# Editing a minibinder against a Lactococcus lactis DUF7674 protein

Target, a DUF7674 domain-containing protein from Lactococcus lactis: MYYYSQAIKLLIDNFYELKEIYDDDEDYYIDLPYIFYESEFVPFIEKEIKENNINKLSSIFNFIEDLYINGDEKLKNLIGVSVIEALCLGPDFNYNMVHPYIGEVTKKEFDRMLNR

Starting minibinder, 86 residues: GITLEDKQGMRRALERAGAEALRRALEVLARAARDPRAKRAYEQAARDVMDATPRTIRHARRVIMQALHENPGNVELFDEVRRILA

In silico complex, binder last:
Amino acid sequence: MYYYSQAIKLLIDNFYELKEIYDDDEDYYIDLPYIFYESEFVPFIEKEIKENNINKLSSIFNFIEDLYINGDEKLKNLIGVSVIEALCLGPDFNYNMVHPYIGEVTKKEFDRMLNR
Amino acid sequence: GITLEDKQGMRRALERAGAEALRRALEVLARAARDPRAKRAYEQAARDVMDATPRTIRHARRVIMQALHENPGNVELFDEVRRILA
């Protein structure tokens, strides 16, 4: 089981590009995990979508699914509001862009957000 | 409850808000905070945003969003912040 207190470590351990960003601004982000996910992870996902990086997108959404399945309730809330909602609010968001990569739990959360 | 449309509106309100409105929102969040560390962070952001620089304004917006995310079912707090930023 993953805990909310591990939120930043889980992200930067799985995506080294984000570790460099975190390390450059650790004092700012250490107490703002929701903001780190929303402000850094979401643009990272949006970039990989735009570049159609299939393997990276699979890794991203497998990570998201793992956190939904194995995370505590606060971590699940973080993923919901700072990742799923934030993606849906993106100006160029299209569900078909993520549909091939999302797991069953993640799909249910997107369906809830999009009223499907 | 707090809808996705409500949250989109909050993001737009934060982008439009001046330093004085952001400071007032942070003061409400500080008064409502139960965690002393969170309370101190909101109070510090409220003081810092009085400088009205791009950095302090961005920080204030982000601290407000973090606080609202941490309280996802607190409709009264969300509505009070929305009213201040209107």

The site was a mostly helical surface mixing aromatic, aliphatic and acidic side chains. Binder helix 1 met target E38, E85 and L89, while binder helix 4 lay along target Y28, L32, Y34 and I35 and reached N77 and V81. All structures and binding effects here are model predictions, so experiments might show something different.

Each variant was made from the parent sequence, meaning the best design up to that point, and compared with it.

## L4→A

Binder L4, in helix 1, rested against target E85 and L89. The L4→A substitution reduced predicted affinity and was dropped. The variant could not be placed reliably on the target, but alanine was probably too short to cover the same surface.

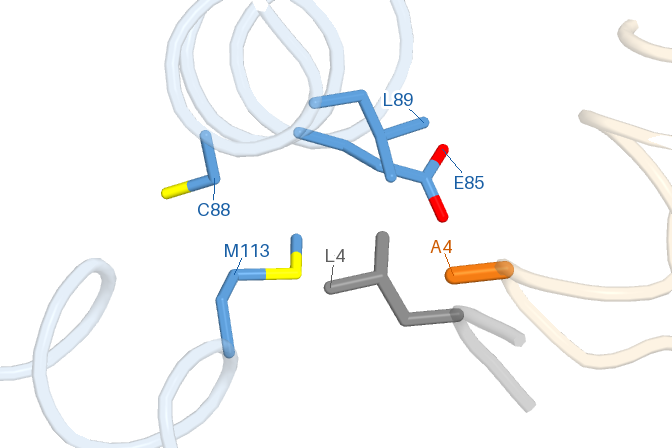
L4→A, with the old side chain in gray, the new one in orange, and target E85, C88, L89 and M113 in blue. In every panel, a dashed line is a polar contact in that particular model; the discussion ignores those that don't recur across predictions.

## K7→Q

One turn along, binder K7 lay against target E85 and formed a salt bridge with it. Modelled binding of the K7→Q variant was weaker than that of the parent sequence, so lysine stayed. No dependable pose emerged, though a neutral amide cannot supply the charge pairing, a likely reason for the loss.

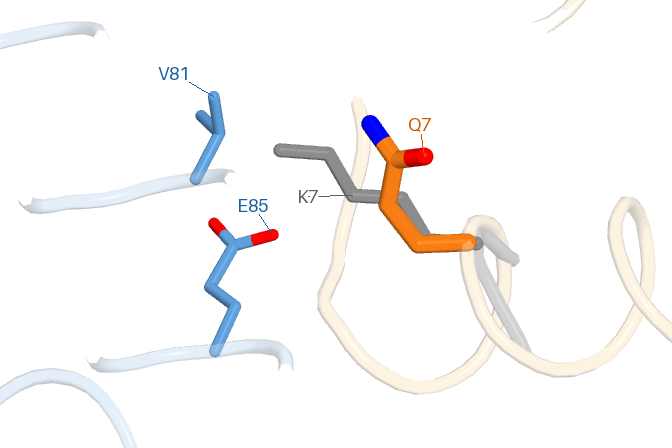
K7→Q laid onto the parent's pose, beside target V81 and E85.

## E70→P

Binder E70, near the end of helix 4, touched target Y34. Under E70→P, computed affinity went down, and the edit was discarded. The new contacts were uncertain. Proline lacks a backbone NH and may have distorted the helix, besides removing glutamate's reach.

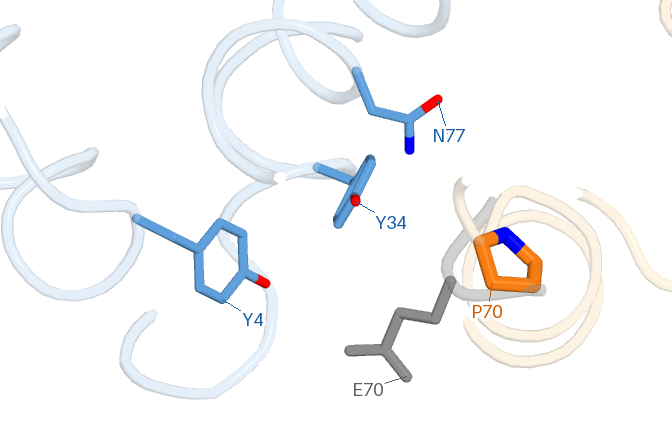
E70→P laid onto the parent's pose, with target Y4, Y34 and N77.

## L4→A/Q66→N

This variant shortened both binder L4, which touched target E85 and L89, and binder Q66 in helix 4. The glutamine nestled among target L32, Y34 and I35 and hydrogen-bonded to the Y34 backbone. The prediction for the pair: binding was down. Neither edit was kept, and no trustworthy pose was available to interpret. L4→A had already hurt alone, so the share due to Q66→N was unclear from this variant.

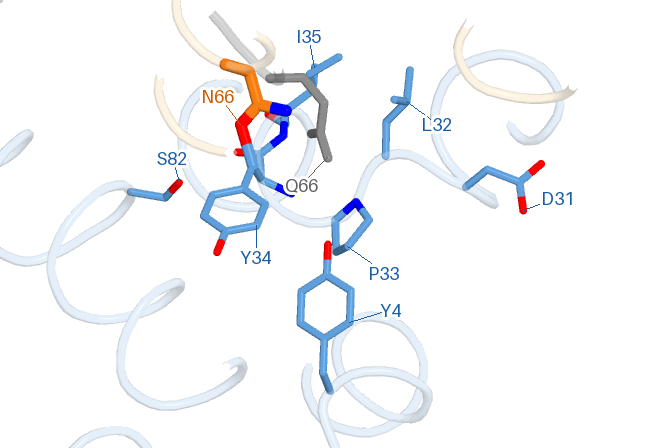
The Q66→N edit of the pair, with target Y4, D31 through I35, and S82.

## E70→D

This edit kept the charge of binder E70, the neighbor of target Y34, but removed a methylene. The E70→D substitution lowered expected affinity and was set aside. The binding geometry was unresolved, but the result suggested that negative charge alone was insufficient. Length or glutamate's greater liking for helices may have mattered.

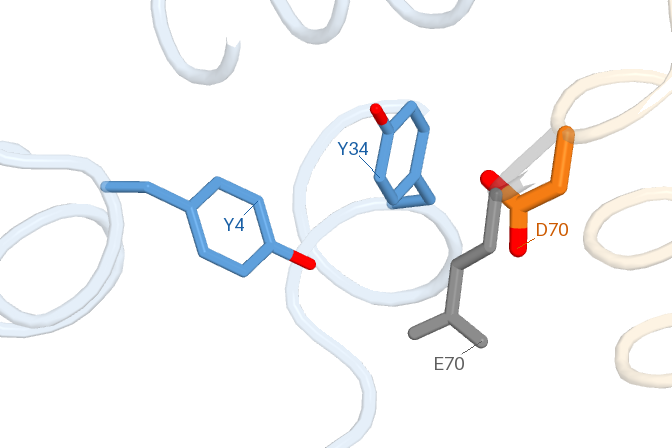
E70→D next to target Y4 and Y34.

## Q66→Y

Here an aromatic ring replaced the binder amide that lay among target L32, Y34 and I35. The Q66→Y variant was predicted to bind more weakly than the parent sequence, which was retained. There was no convincing pose. Tyrosine plausibly fitted poorly where glutamine had reached the target backbone.

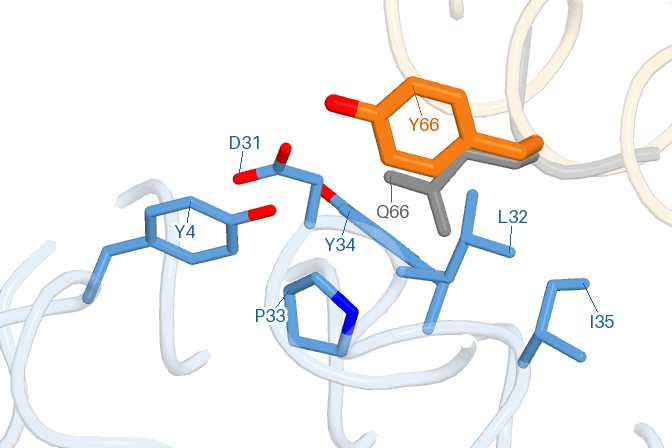
Q66→Y laid onto the parent's pose, with target Y4 and D31 through I35.

## Q66→N

On its own, this edit preserved the binder amide that bonded to the backbone of target Y34, but on a shorter stalk. Under Q66→N, modelled affinity fell, so glutamine remained. The variant's placement was unreliable, leaving only the inference that the amide needed its full reach.

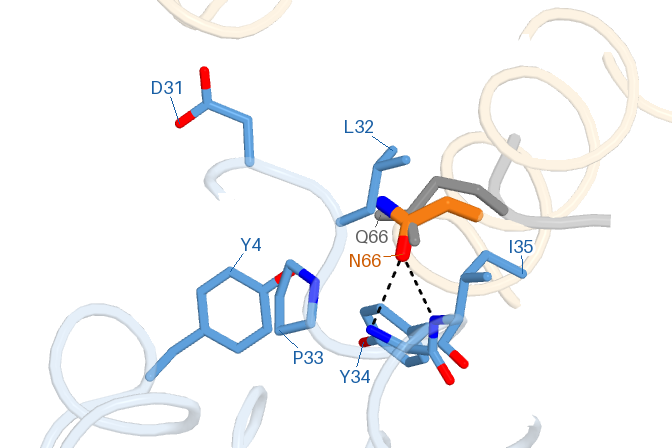
Q66→N alone, with target Y4 and D31 through I35.

## R62→H

Binder R62, in helix 4, leaned on target Y28 and I35. The computed verdict on R62→H: binding was up by a large margin.

Histidine kept both contacts and added a hydrogen bond to target Y28, while binder Q66 gained one to the backbone of target D31. A compact ring that could pack and hydrogen-bond at once probably suited this spot better than a long, flexible cation. This variant became the parent sequence.

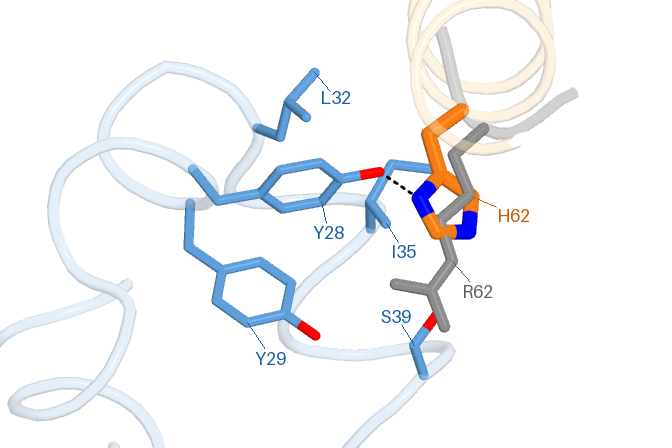
R62→H among target Y28, Y29, L32, I35 and S39.

## K7→L

This edit put a hydrophobic side chain in place of binder K7, the salt-bridge partner of target E85. The K7→L substitution sharply reduced predicted affinity and was rejected.

Leucine only grazed E85. Binder H69 lost its hydrogen bond to target E38, and binder Q66 exchanged its bond to the target D31 backbone for one to target Y4, also touching P33. Together with K7→Q, this pointed to a need for positive charge at position 7.

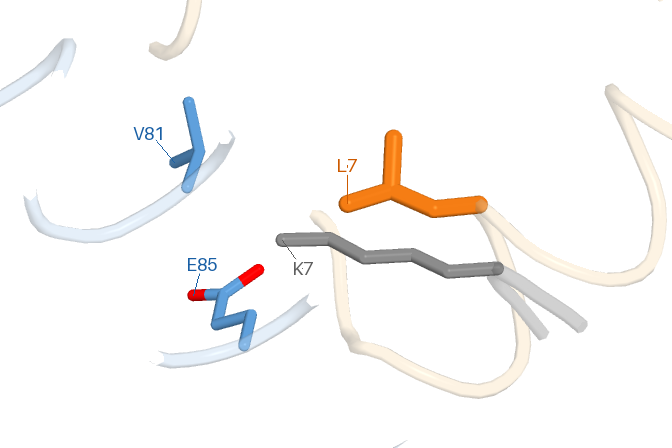
K7→L facing target V81 and E85.

## R37→E/V63→Y

Binder R37, in helix 3, formed a salt bridge with target D31, and binder V63, in helix 4, just brushed target L32. Under R37→E/V63→Y, computed affinity held steady, and the parent sequence stood.

E37 had no lasting target contact, whereas Y63 lay against D31 and L32. Binder R55 also gained packing with target Y28, and binder R58 a backbone hydrogen bond to it. These gains may have offset the lost salt bridge, though the edits were not separated.

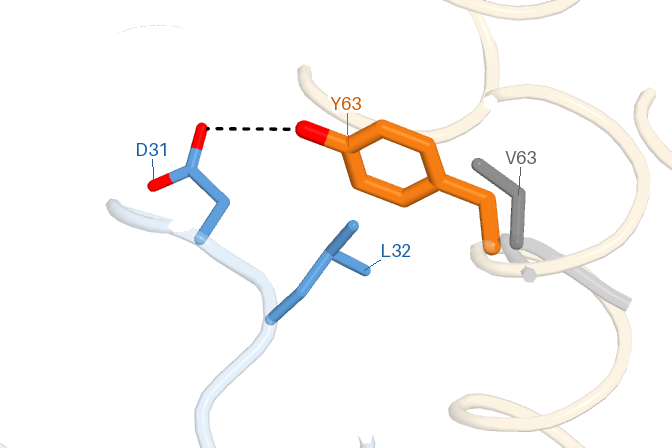
The V63→Y edit of the pair, with target D31 and L32.

## R37→H

This time binder R37, with its salt bridge to target D31, was changed alone. The prediction for R37→H: binding was flat. Histidine hardly reached D31, suggesting that the salt bridge contributed little overall. The edit was not carried forward.

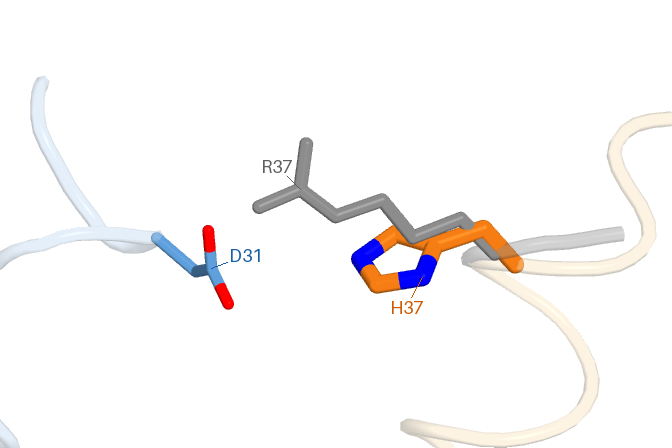
R37→H near target D31.

## R58→K

Binder R58, in helix 4, made only glancing contact with target Y28. The R58→K substitution was about neutral for modelled affinity and was not adopted. Lysine settled against Y28, and binder Q66 switched a hydrogen bond from the target D31 backbone to target Y4. Exchanging one long cation for another at the rim apparently mattered little.

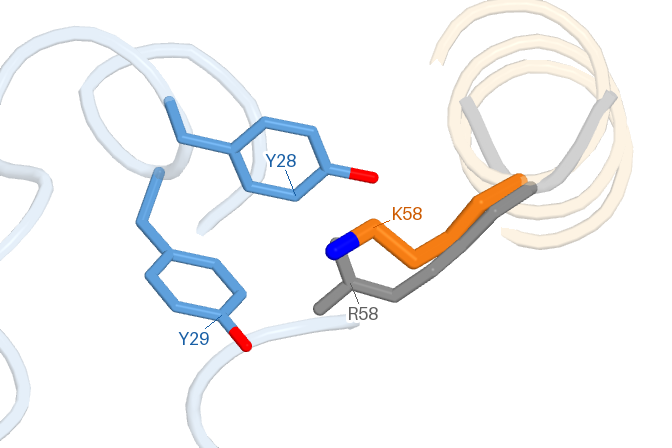
R58→K beside target Y28 and Y29.

## A41→L

Binder A41, in helix 3, had no consistent contact with the target. Predicted binding of the A41→L variant was stronger than that of the parent sequence. Leucine extended far enough to rest against target D31, so it may have filled a gap at the edge of the interface or steadied the binder's own helices. The edit joined the parent sequence.

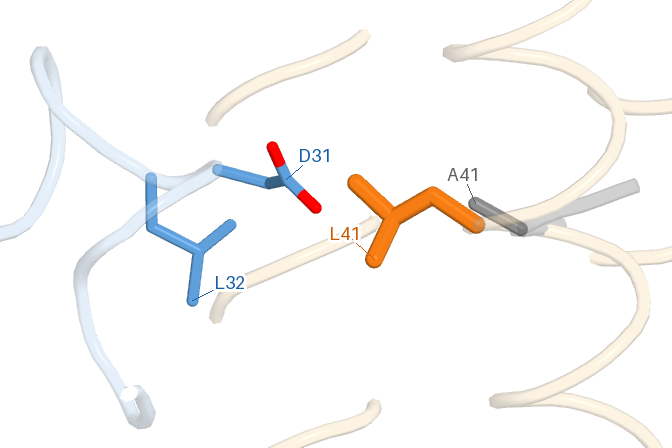
A41→L with target D31 and L32.

## H59→I/V63→M

Both edits lay in helix 4, where binder H59 sat against target Y28 and binder V63 skimmed target L32. Under H59→I/V63→M, expected affinity dropped steeply, and both were discarded.

I59 still touched Y28 and M63 packed against L32, but binder Q66 lost its bond to the target D31 backbone, and binder E70 lost a salt bridge with target K74. The new shapes may have nudged helix 4 out of position. Neither edit could be blamed individually.

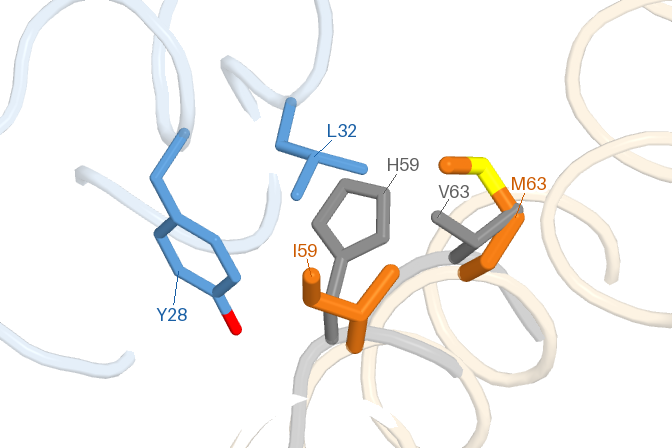
H59→I/V63→M with target Y28 and L32.

## K7→R/A38→K

Binder K7 was paired with target E85, while binder A38, in helix 3, had no stable target partner. The modelled result for K7→R/A38→K: binding was up. Both edits entered the parent sequence.

R7 kept the salt bridge and lay against target V81 and E85, whereas K38 sat near the like charge of target K74. Binder Q66 gained contact with target P33 and hydrogen bonds to target Y4 and the I35 backbone. It gave up its bond to target D31, binder L41 lost its packing on D31, and binder H69 lost its bond to target E38. Arginine's broader contact offered a plausible explanation, but no variant isolated it.

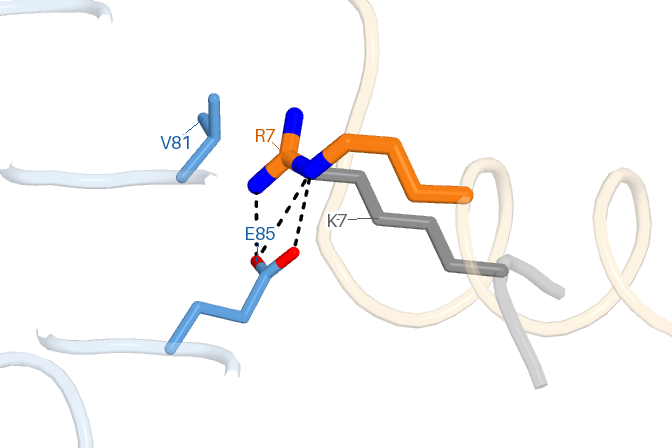
The K7→R edit of the pair, with target V81 and E85.

## Q66→M

Binder Q66 now touched target L32 through I35 and hydrogen-bonded to target Y4 and the backbones of Y34 and I35. The Q66→M substitution greatly reduced computed affinity, so glutamine stayed. No reliable pose was found. Methionine offers similar length without the amide, so this result, alongside asparagine and tyrosine, suggested that both reach and hydrogen-bonding geometry mattered.

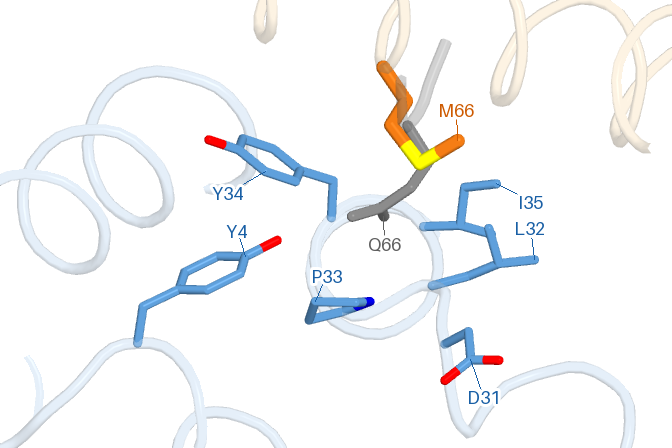
Q66→M with target Y4 and D31 through I35.

## R55→I/E70→K

At opposite ends of helix 4, binder R55 lightly touched target Y28, and binder E70 lay against target Y4 and Y34, hydrogen-bonding to Y4. The R55→I/E70→K variant was predicted to bind far more weakly than the parent sequence and was dropped.

I55 made no persistent contact, and K70 kept only Y34. Binder Q66 lost its links to target Y4, P33 and the I35 backbone. New hydrogen bonds, from Q66 to the target D31 backbone and binder R11 to the target V81 backbone, evidently did not compensate. Disruption around Y4 would fit the earlier sensitivity of position 70, although R55→I may have contributed.

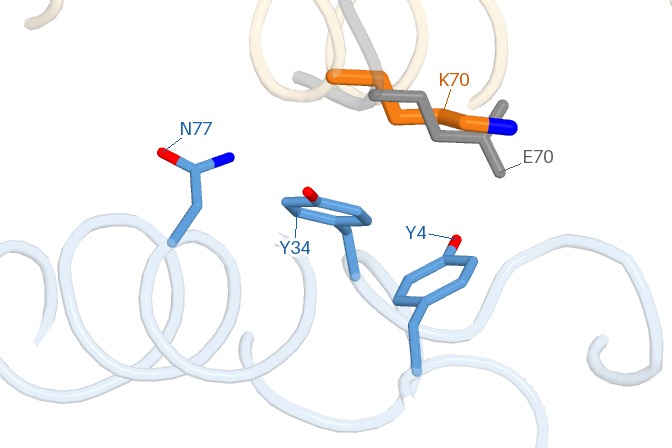
The E70→K edit of the pair, with target Y4, Y34 and N77.

## R37→Y

Binder R37 both rested on target D31 and formed a salt bridge with it. Under R37→Y, predicted affinity stayed about level, and arginine was retained. Tyrosine kept the packing and supplied a hydrogen bond to D31 instead. As with histidine, the position seemed tolerant of losing its charge.

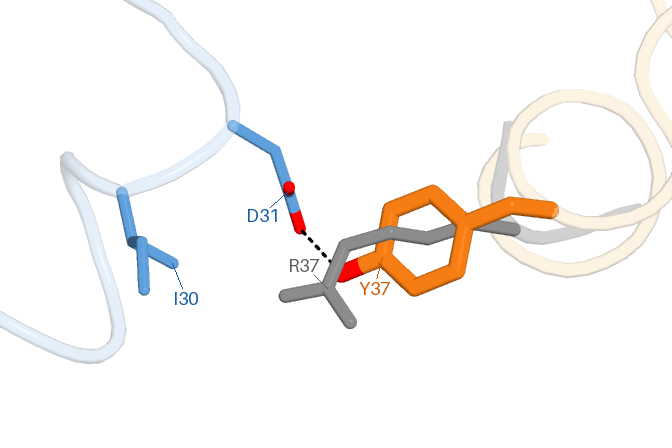
R37→Y beside target I30 and D31.

## What this target wants from a binder

The best design overall carried K7→R/A38→K/A41→L/R62→H, and its predicted binding was far better than that of the start.

Final sequence: GITLEDRQGMRRALERAGAEALRRALEVLARAARDPRKKRLYEQAARDVMDATPRTIRHARHVIMQALHENPGNVELFDEVRRILA

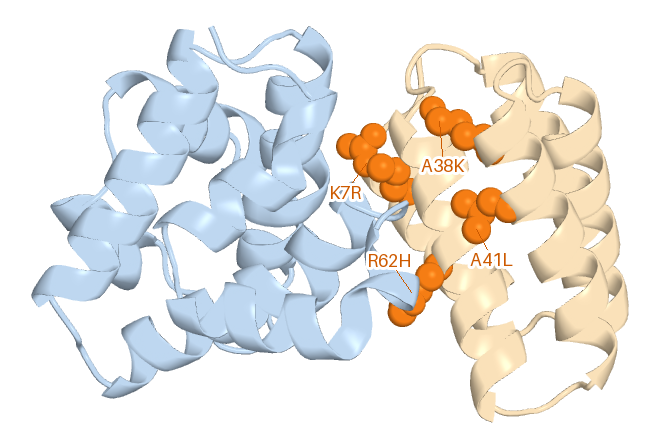
The final complex, with the target in pale blue, the binder in pale orange, and side chains that differ from the start as orange spheres.

The predictions favored an interface built around binder helix 4, with polar groups that also packed well. Histidine at 62 suited target Y28 and I35. Glutamine at 66 reached target Y4 and the backbone of Y34 and I35, and glutamate at 70 met target Y4 and Y34. Binder H59, V63, M65 and H69 completed this face, though none was edited alone.

On helix 1, the predictions favored leucine over alanine at 4, against target L89, and a cation at 7 for target E85. The best design used arginine there, introduced together with K38. On helix 3, leucine at 41 helped, although its target contact did not persist. Binder positions 37 and 58 tolerated the replacements tried.

The changes to avoid, by these predictions, were trimming binder L4, removing the charge at 7, replacing Q66 or E70, and combining H59→I with V63→M. Added hydrophobic surface was no substitute for a polar side chain of suitable length and charge.